Target, an acyl carrier protein from Bacillaceae: MNKNIKQKIDEILQEVFEIESVDESLLSRESNATWDSLKHLEIIMAIEEEFDIRFSAIEVTEVMNASDLYKIVEKKLYM

Starting antibody Fv: VH: QVQLQQPGAELVKPGASVKLSCKASGYTDTRDRMNWVKQRPGQGLEWIGNIRPVIGKANYNEKFKRKATLTVDTSSSTAYMQLSSLTSDDSAVYYCVREIYGEESEYYWGQGTLVTVSA VL: DIVMTQAAPSVSVTPGESVSISCRSSKSQDDSDGNIKIYWFLQRPGQSPQLLIYRNTNLYSGVPDRFSGSGSGTAFTLRISRVEAEDVGVYYCLQKELYSSTFGAGTKLELK

Backbone model:
């Protein structure tokens, strides 16, 4: 089984934002105006479907960048 | 269970528009996708587009971007597809298909609306 | 974007025997978490399509277990054992993506 949480999340972000690569330091809600509330919801739902997980309301509000997604998803899958 | 109600048939003139409805009953979730599918007589299935009510933005097959417009009315649990500038090539059965949000990814099909474009 | 190919437009089978229906995707499916977005539908004459297999290998509720799905990468198969008259119809594969879905052209199952 070829499992890569970061790779799967990056693919979702690439599709949602129509970009070729994810730069963790640049792709954030603060630095990327196109990461609005609708994009945020799209990202969360796409990840929930991909990994069969559910974000809590607190987790949804705490996600600010790609790194936050990696950490939360890894935590929910292995803890 | 989700049930989808579509009108059985529409007779329309060339050049006109038609707005097809798909009303859901049972449990409804604004996170579900409503898909629309075309089937010409004796032909295969063509995916037209979908819409997720909670997002409100439709996604289209490029072939149908200038033909179809998808909307939803969440208060009535009804999805709509408008077909514009109708020609005989638009004569087909049109299905709405509810794709359930979550890990099971269930699909519920309406019975279809037969659209006939005739002078 | 994605092209789904069902190379056989039809297959003929003797009742009680088995048949396989193939579907190829132009985009490889990497199954790192077991979530291959391939779906199989049957459309019987005069009816709406119905779901048979979800996520490549999962049998939908109420579907007989003589139906099974398999495959990985770009190649996927629906297998039907002990074919019955009620299995006659057209079989479609579908690949789901984030913003789109793509059907194969269909494979008609006929009885000999």
């Amino acid at each position: 089984m070829n499992k890569n949480i970061k790779q799967k999340i990056d693919e979702i972000l690439q599709e949602v934002f129509e970009i070729e690569s994810v730069d963790e330091s640049l792709l954030s809600r603060e630095s990327n105006a196109t990461w609005d509330s609708l994009k945020h919801l799209e990202i969360i739902m796409a990840i929930e479907e991909e990994f069969d997980i559910r974000f809590s309301a607190i987790e949804v509000t705490e996600v600010m960048n790609a790194s936050d997604l990696y950490k939360i998803v890894e935590k929910k899958l292995y803890m | 269970q989700v049930q989808l109600q579509q009108p059985g048939a529409e007779l329309v003139k060339p050049g006109a528009s038609v707005k097809l409805s798909c009303k859901a009953s049972g449990y409804t979730d604004t996170r579900d996708r409503m898909n629309w599918v075309k089937q010409r007589p004796g032909q295969g299935l063509e995916w037209i587009g979908n819409i997720r009510p909670v997002i409100g933005k439709a996604n289209y097959n490029e072939k149908f971007k200038r033909k179809a417009t998808l909307t939803v009315d969440t208060s009535s649990s009804t999805a709509y597809m408008q077909l514009s500038s109708l020609t005989s090539d638009d004569s087909a059965v049109y299905y709405c298909v509810r794709e359930i949000y979550g890990e099971e990814s269930e699909y519920y099909w309406g019975q279809g609306t037969l659209v006939t474009v005739s002078a | 974007d994605i092209v789904m190919t069902q190379a056989a437009p039809s297959v003929s089978v003797t009742p009680g025997e088995s048949v396989s229906i193939s579907c190829r995707s132009s985009k490889s499916q990497d199954d790192s978490d077991g979530n291959i977005k391939i779906y199989w539908f049957l459309q019987r004459p005069g009816q709406s399509p119905q779901l048979l297999i979800y996520r490549n290998t999962n049998l939908y509720s109420g579907v007989p277990d003589r139906f099974s799905g398999s495959g990985s990468g770009t190649a996927f198969t629906l297998r039907i054992s002990r074919v019955e008259a009620e299995d006659v119809g057209v079989y479609y594969c579908l690949q789901k993506e984030l913003y789109s879905s793509t059907f194969g052209a269909g494979t008609k199952l006929e009885l000999k």

The site is a mostly helical, acidic face of the target. The heavy chain starts over target L41, E42, M45, E48 and E49, and the light chain reaches E15, E42, A46 and E50. Antibody residues are labelled heavy or light and numbered sequentially along each chain; all others belong to the target. Every complex here is a model, and every binding outcome is a prediction drawn from one.

## Candidate 1

The changes are heavy R31Y and R33P, both in CDR-H1. Heavy R31 lies against target M45, close to the like-charged R54, while heavy R33 forms a salt bridge with E49.

The pair is predicted to strengthen binding and becomes the working design. The pose shifts: heavy Y31 rests on M45, E48 and R54 and hydrogen-bonds to E48, and heavy D32 gains a salt bridge to R54. The proline makes no lasting contact. Less repulsion and more packing plausibly outweigh the lost bridge, though neither change is isolated.

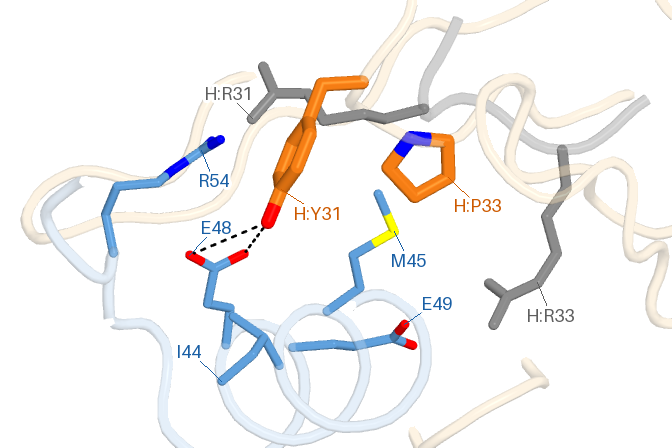
Heavy R31Y and R33P near target M45, E48, E49 and R54, with old side chains gray, new ones orange and target residues blue. In every panel, a dashed line is a polar contact in that particular model; only those that persist from model to model count as bonds in the text.

## Candidate 2

Heavy D32Y replaces that salt-bridge partner of target R54. Light S32Y, in CDR-L1, enlarges a serine that only grazes K8.

Together they are predicted to be helpful, and both carry forward. Heavy Y32 holds R54 through a hydrogen bond, and light Y32 settles against I5, F51 and L77. Covering this hydrophobic patch is a likely source of gain, although the heavy change may contribute too.

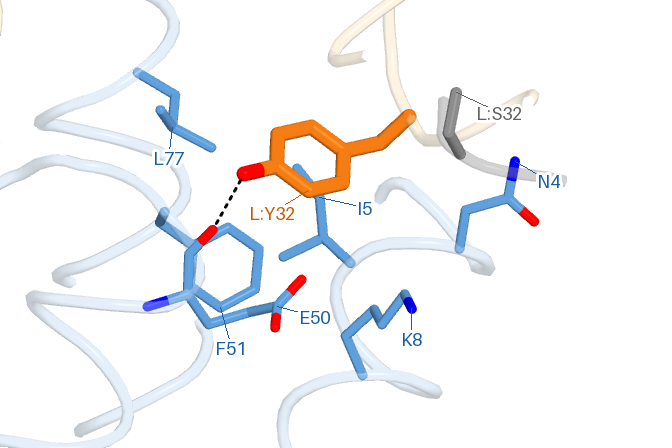
Light S32Y near target I5, K8, F51 and L77, with the old binder laid onto the new pose.

## Candidate 3

Heavy M34I alters a residue with no regular target contact. Heavy Y101W enlarges a CDR-H3 ring lying against target E48 and E49.

Predicted binding is about unchanged, so the working design stays. The tryptophan also reaches M45, but heavy V54 leaves M45 and heavy G102 loses its backbone hydrogen bond to D52. Gains and losses may cancel.

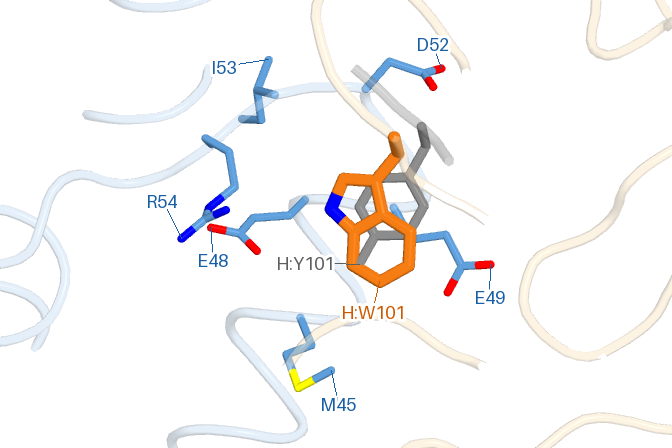
Heavy Y101W beside target M45, E48 and E49.

## Candidate 4

Heavy Y31D removes the ring that contacts target M45 and R54 and hydrogen-bonds to E48. Heavy E103D shortens a residue at the fringe of D52.

This is predicted to weaken binding sharply and is dropped. Heavy D31 keeps only M45, while heavy D103 remains peripheral. Losing the ring and putting an acid near E48 probably explains much of the cost.

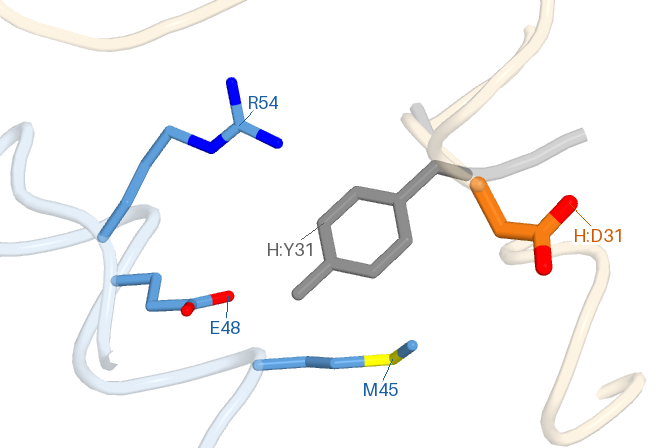
Heavy Y31D with target M45, E48 and R54.

## Candidate 5

Light Y32G takes the side chain off target I5, F51 and L77. Light K37N replaces a lysine that lies against E50, hydrogen-bonds to the E49 and E50 backbone and forms a salt bridge with D52.

The pair is predicted to be very harmful and is set aside. No reliable pose emerges, so new contacts cannot be read. A hydrophobic anchor and a polar anchor go together, and either loss could matter.

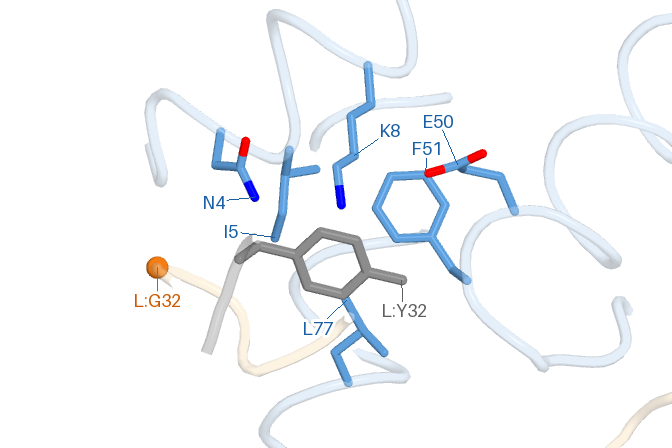
Light Y32G near target I5, F51 and L77.

## Candidate 6

Heavy Y32R replaces the hydrogen-bond partner of target R54. Light R55T, in CDR-L2, replaces an arginine that lies against D52 and forms a salt bridge with it.

Binding is predicted to weaken greatly, and neither change is kept. Heavy R32 puts a positive charge beside R54, and light T55 loses touch with the target. Repulsion and the lost bridge probably both contribute: even on an acidic target, a cation needs the appropriate neighbor.

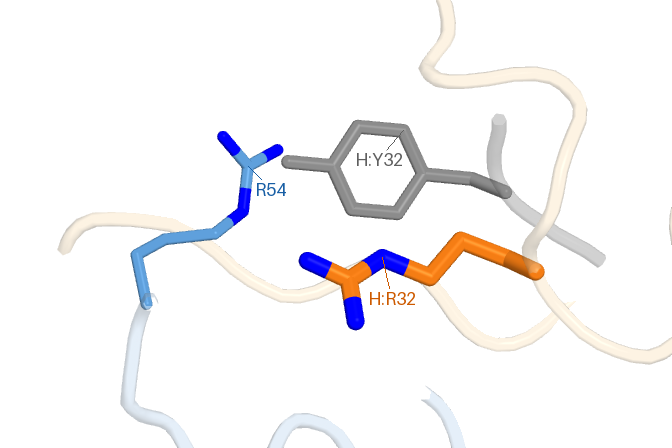
Heavy Y32R beside target R54.

## Candidate 7

Heavy Y101W again enlarges the ring on target E48 and E49, now with light D33N at a position lacking steady contact.

The combination is predicted to be harmless, with no clear gain, and is not adopted. Heavy W101 adds M45 and light N33 meets Y78. However, light D31 loses its salt bridge to K8 and heavy G102 its bond to D52, which may offset the additions.

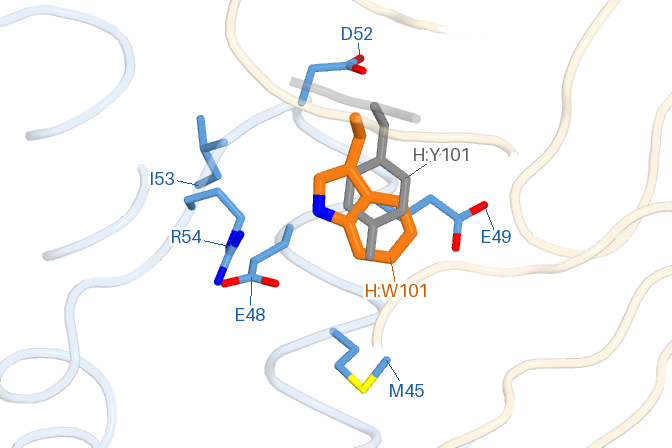
Heavy Y101W among target M45, E48, E49 and D52.

## Candidate 8

Heavy K57H replaces a CDR-H2 lysine in a salt bridge with target E42. Heavy G102N adds a side chain where the backbone hydrogen-bonds to D52.

These changes are predicted to be harmful, and the working design stands. Heavy H57 only brushes E42, and heavy N102 sits loosely by D52, I53 and R54. Histidine is shorter than lysine and mostly uncharged, and asparagine may disturb a backbone shape that glycine allows.

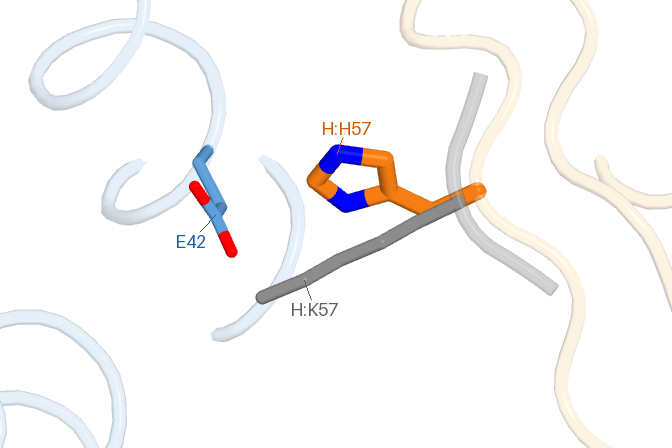
Heavy K57H beside target E42.

## Candidate 9

Heavy R52Y replaces a CDR-H2 arginine that forms a salt bridge with target E49. Heavy S105Y enlarges a serine that scarcely reaches D52.

The predicted effect is neutral, so neither is taken up. Heavy Y52 hydrogen-bonds to E49, while heavy Y105 finds no steady partner. Light K37 trades its D52 salt bridge for one with E50. A hydroxyl seems able to stand in for the charge at heavy 52.

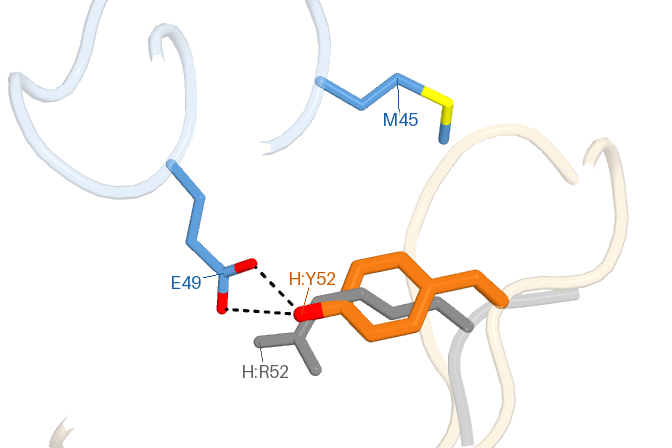
Heavy R52Y near target M45 and E49.

## Candidate 10

Light Y32N removes the ring from target I5, F51 and L77. Light N35H changes a residue in faint contact with E50 and D52.

Weaker binding is predicted, and the candidate is dropped. Light N32 merely skims N4, though light H35 now rests on F51 and D52. The histidine apparently cannot make up for uncovering the hydrophobic patch.

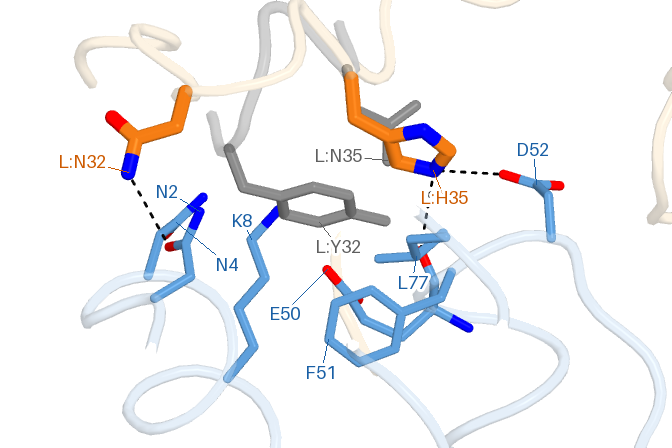
Light Y32N and N35H near target N4, F51, D52 and L77.

## Candidate 11

Heavy Y101L swaps the ring on target E48 and E49 for a branched side chain. Light L98W enlarges a CDR-L3 leucine nestled against I12, A46 and E49.

A large loss of binding is predicted, so the working design stays. The model gives no trustworthy pose. Tryptophan may be too bulky for the leucine's space, or heavy 101 may need a ring; this pair cannot separate the two.

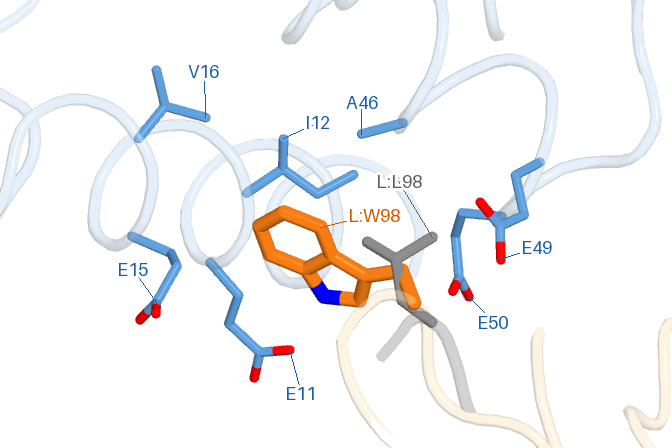
Light L98W near target I12, A46 and E49.

## Candidate 12

Heavy G102E and S105D add acids to CDR-H3. The glycine backbone hydrogen-bonds to target D52, which the serine only grazes.

This is predicted to be strongly harmful and is not retained. The complex has no dependable pose, leaving contacts unknown. Repulsion from D52 is a reasonable guess, as is strain from losing the glycine.

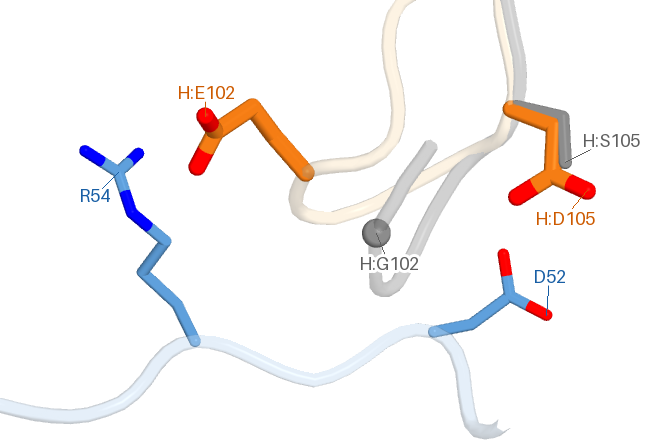
Heavy G102E and S105D near target D52 and R54, with the variant laid onto the earlier design's pose.

## Candidate 13

Heavy Y32D restores the original aspartate in place of the tyrosine bonded to target R54. Light D33E lengthens a residue without a steady partner.

The pair is predicted to weaken binding substantially and is discarded. Heavy D32 regains its salt bridge to R54, and light E33 stays out of contact. Elsewhere, heavy G102 loses D52, heavy I55 loses M45 and light Y32 leaves L77. The tyrosine may support the wider fit better than either charged residue tried here, though each came with another change.

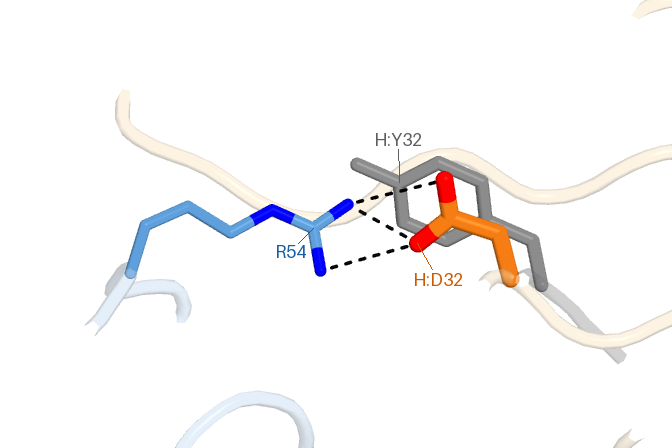
Heavy Y32D beside target R54.

## Candidate 14

Heavy Y31F and Y101F each remove a hydroxyl. Heavy Y31 contacts target M45 and R54 and hydrogen-bonds to E48; heavy Y101 lies on E48 and E49.

For predicted binding the swap is harmless but no advance, and the tyrosines stay. Both phenylalanines contact M45, heavy F101 keeps E49, and heavy R52 gains a salt bridge to E42. The rings seem to matter more than their hydroxyls.

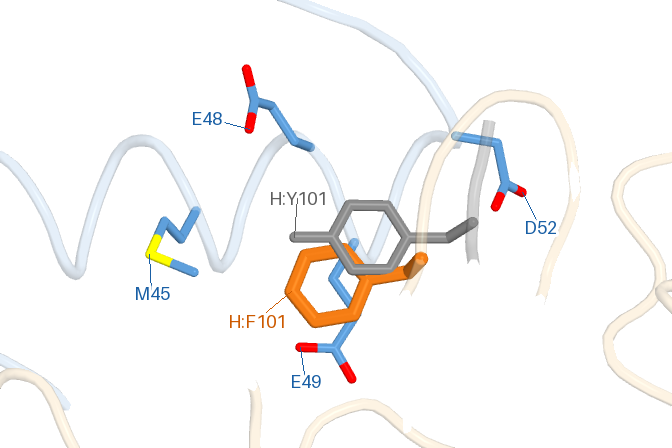
Heavy Y101F with target M45, E48 and E49.

## Candidate 15

Heavy G102E alters the glycine bonded to target D52, while light Y99G strips away the CDR-L3 ring resting on E15.

Binding is predicted to be much weaker, and both are rejected. No credible pose is found. Heavy G102E has now appeared in two such candidates, which makes it suspect, but lost packing at E15 could also count.

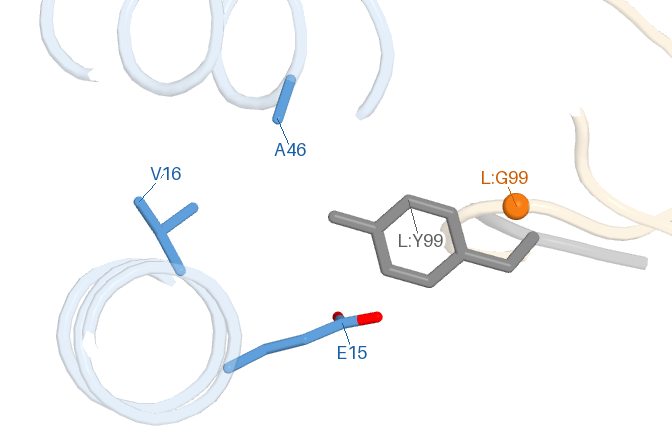
Light Y99G near target E15, V16 and A46.

## Candidate 16

Heavy Y31R returns arginine to the position contacting target M45, E48 and R54. Light Y99F removes the hydroxyl from the ring on E15.

The combination is predicted to be harmful and is left behind. Light F99 still meets E15, whereas heavy R31 keeps M45, loses the E48 bond and again faces the positive R54. That points to the arginine as the likelier cause.

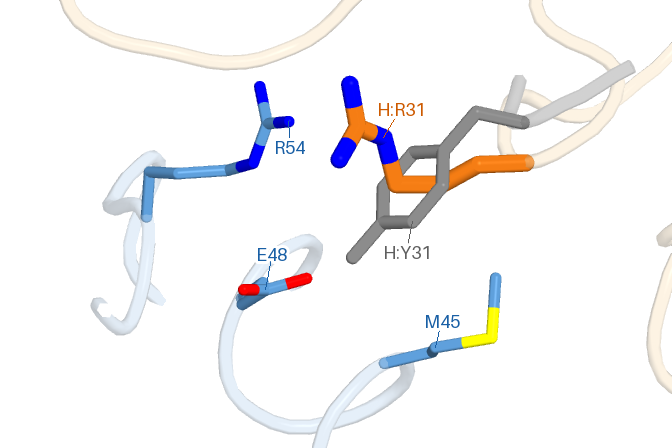
Heavy Y31R with target M45, E48 and R54.

## Candidate 17

Heavy R52Y and Y101W now come together. The arginine forms a salt bridge with target E49, and the tyrosine lies against E48 and E49.

The pair is predicted to strengthen binding and becomes the working design. Heavy Y52 both rests on E49 and hydrogen-bonds to it. Heavy W101 spans M45, E48 and E49, with a hydrogen bond to E48, although heavy K57 loses its bridge to E42. Each change appeared earlier in neutral pairings, so the gain may depend on both rings fitting around E49.

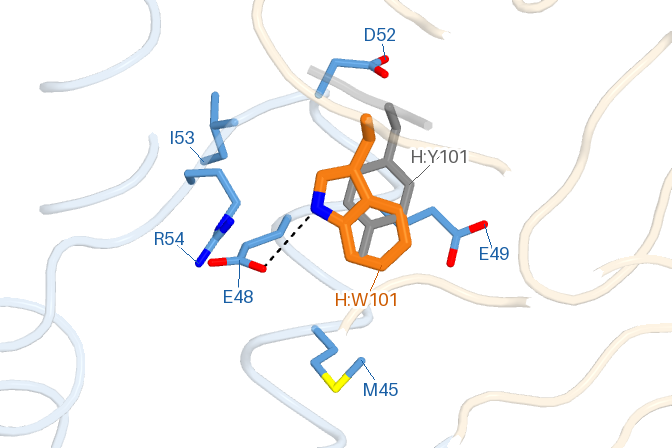
Heavy Y101W over target M45, E48 and E49.

## Candidate 18

Heavy Y52V removes the ring bonded to target E49. Heavy E99L replaces an acid sitting close to that same glutamate.

This is predicted to be severely harmful, so the working design is kept. Heavy V52 contacts M45 instead, and heavy L99 hardly reaches E49. Any relief of repulsion seems too small to repay the loss of a polar partner for E49, which both arginine and tyrosine provide.

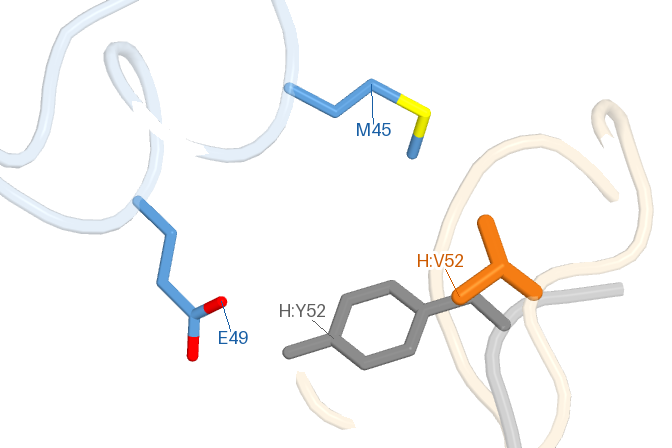
Heavy Y52V near target M45 and E49.

## The resulting design

Candidate 17 is the best overall, with a confidently modeled interface and far stronger predicted binding than the start. It carries heavy R31Y, D32Y, R33P, R52Y and Y101W, plus light S32Y.

Its sequence: VH: QVQLQQPGAELVKPGASVKLSCKASGYTDTYYPMNWVKQRPGQGLEWIGNIYPVIGKANYNEKFKRKATLTVDTSSSTAYMQLSSLTSDDSAVYYCVREIWGEESEYYWGQGTLVTVSA VL: DIVMTQAAPSVSVTPGESVSISCRSSKSQDDYDGNIKIYWFLQRPGQSPQLLIYRNTNLYSGVPDRFSGSGSGTAFTLRISRVEAEDVGVYYCLQKELYSSTFGAGTKLELK

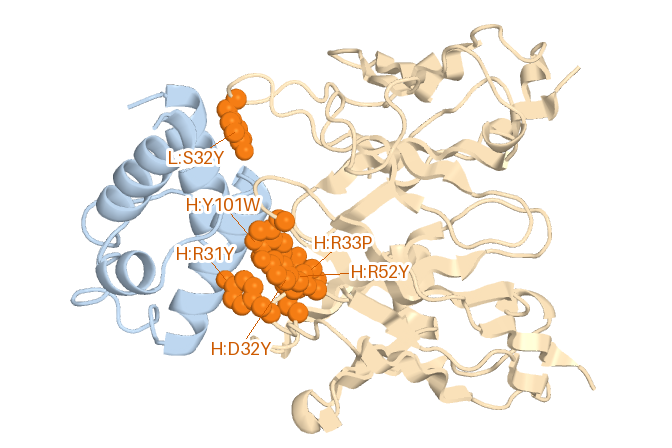
The whole final complex, with the target pale blue, the binder pale orange and side chains that differ from the start as orange spheres.

## What this target wants

The predictions favor aromatic rings over target M45, E48 and E49: tyrosine or phenylalanine at heavy 31, and tryptophan at heavy 101 paired with tyrosine at heavy 52. Such rings can cover methionine and the carbon stems of glutamates, while a hydroxyl or indole NH bonds to the acid groups. Tyrosine is also favored at heavy 32, beside R54, and at light 32, on the hydrophobic patch around I5 and F51.

Around this core, the models retain positive side chains facing acids: light K37 and R55 at D52, and light K96 at E49. Heavy V54 and I55 supply aliphatic packing near L41, light L98 fits against A46, and a ring at light 99 covers E15.

The predictions argue against charged residues at heavy 31 and 32, small replacements for the rings, tryptophan at light 98, and replacing heavy G102, especially with an acid near D52. Since all changes were tested in pairs, these preferences remain inferences, firmest where several candidates agree.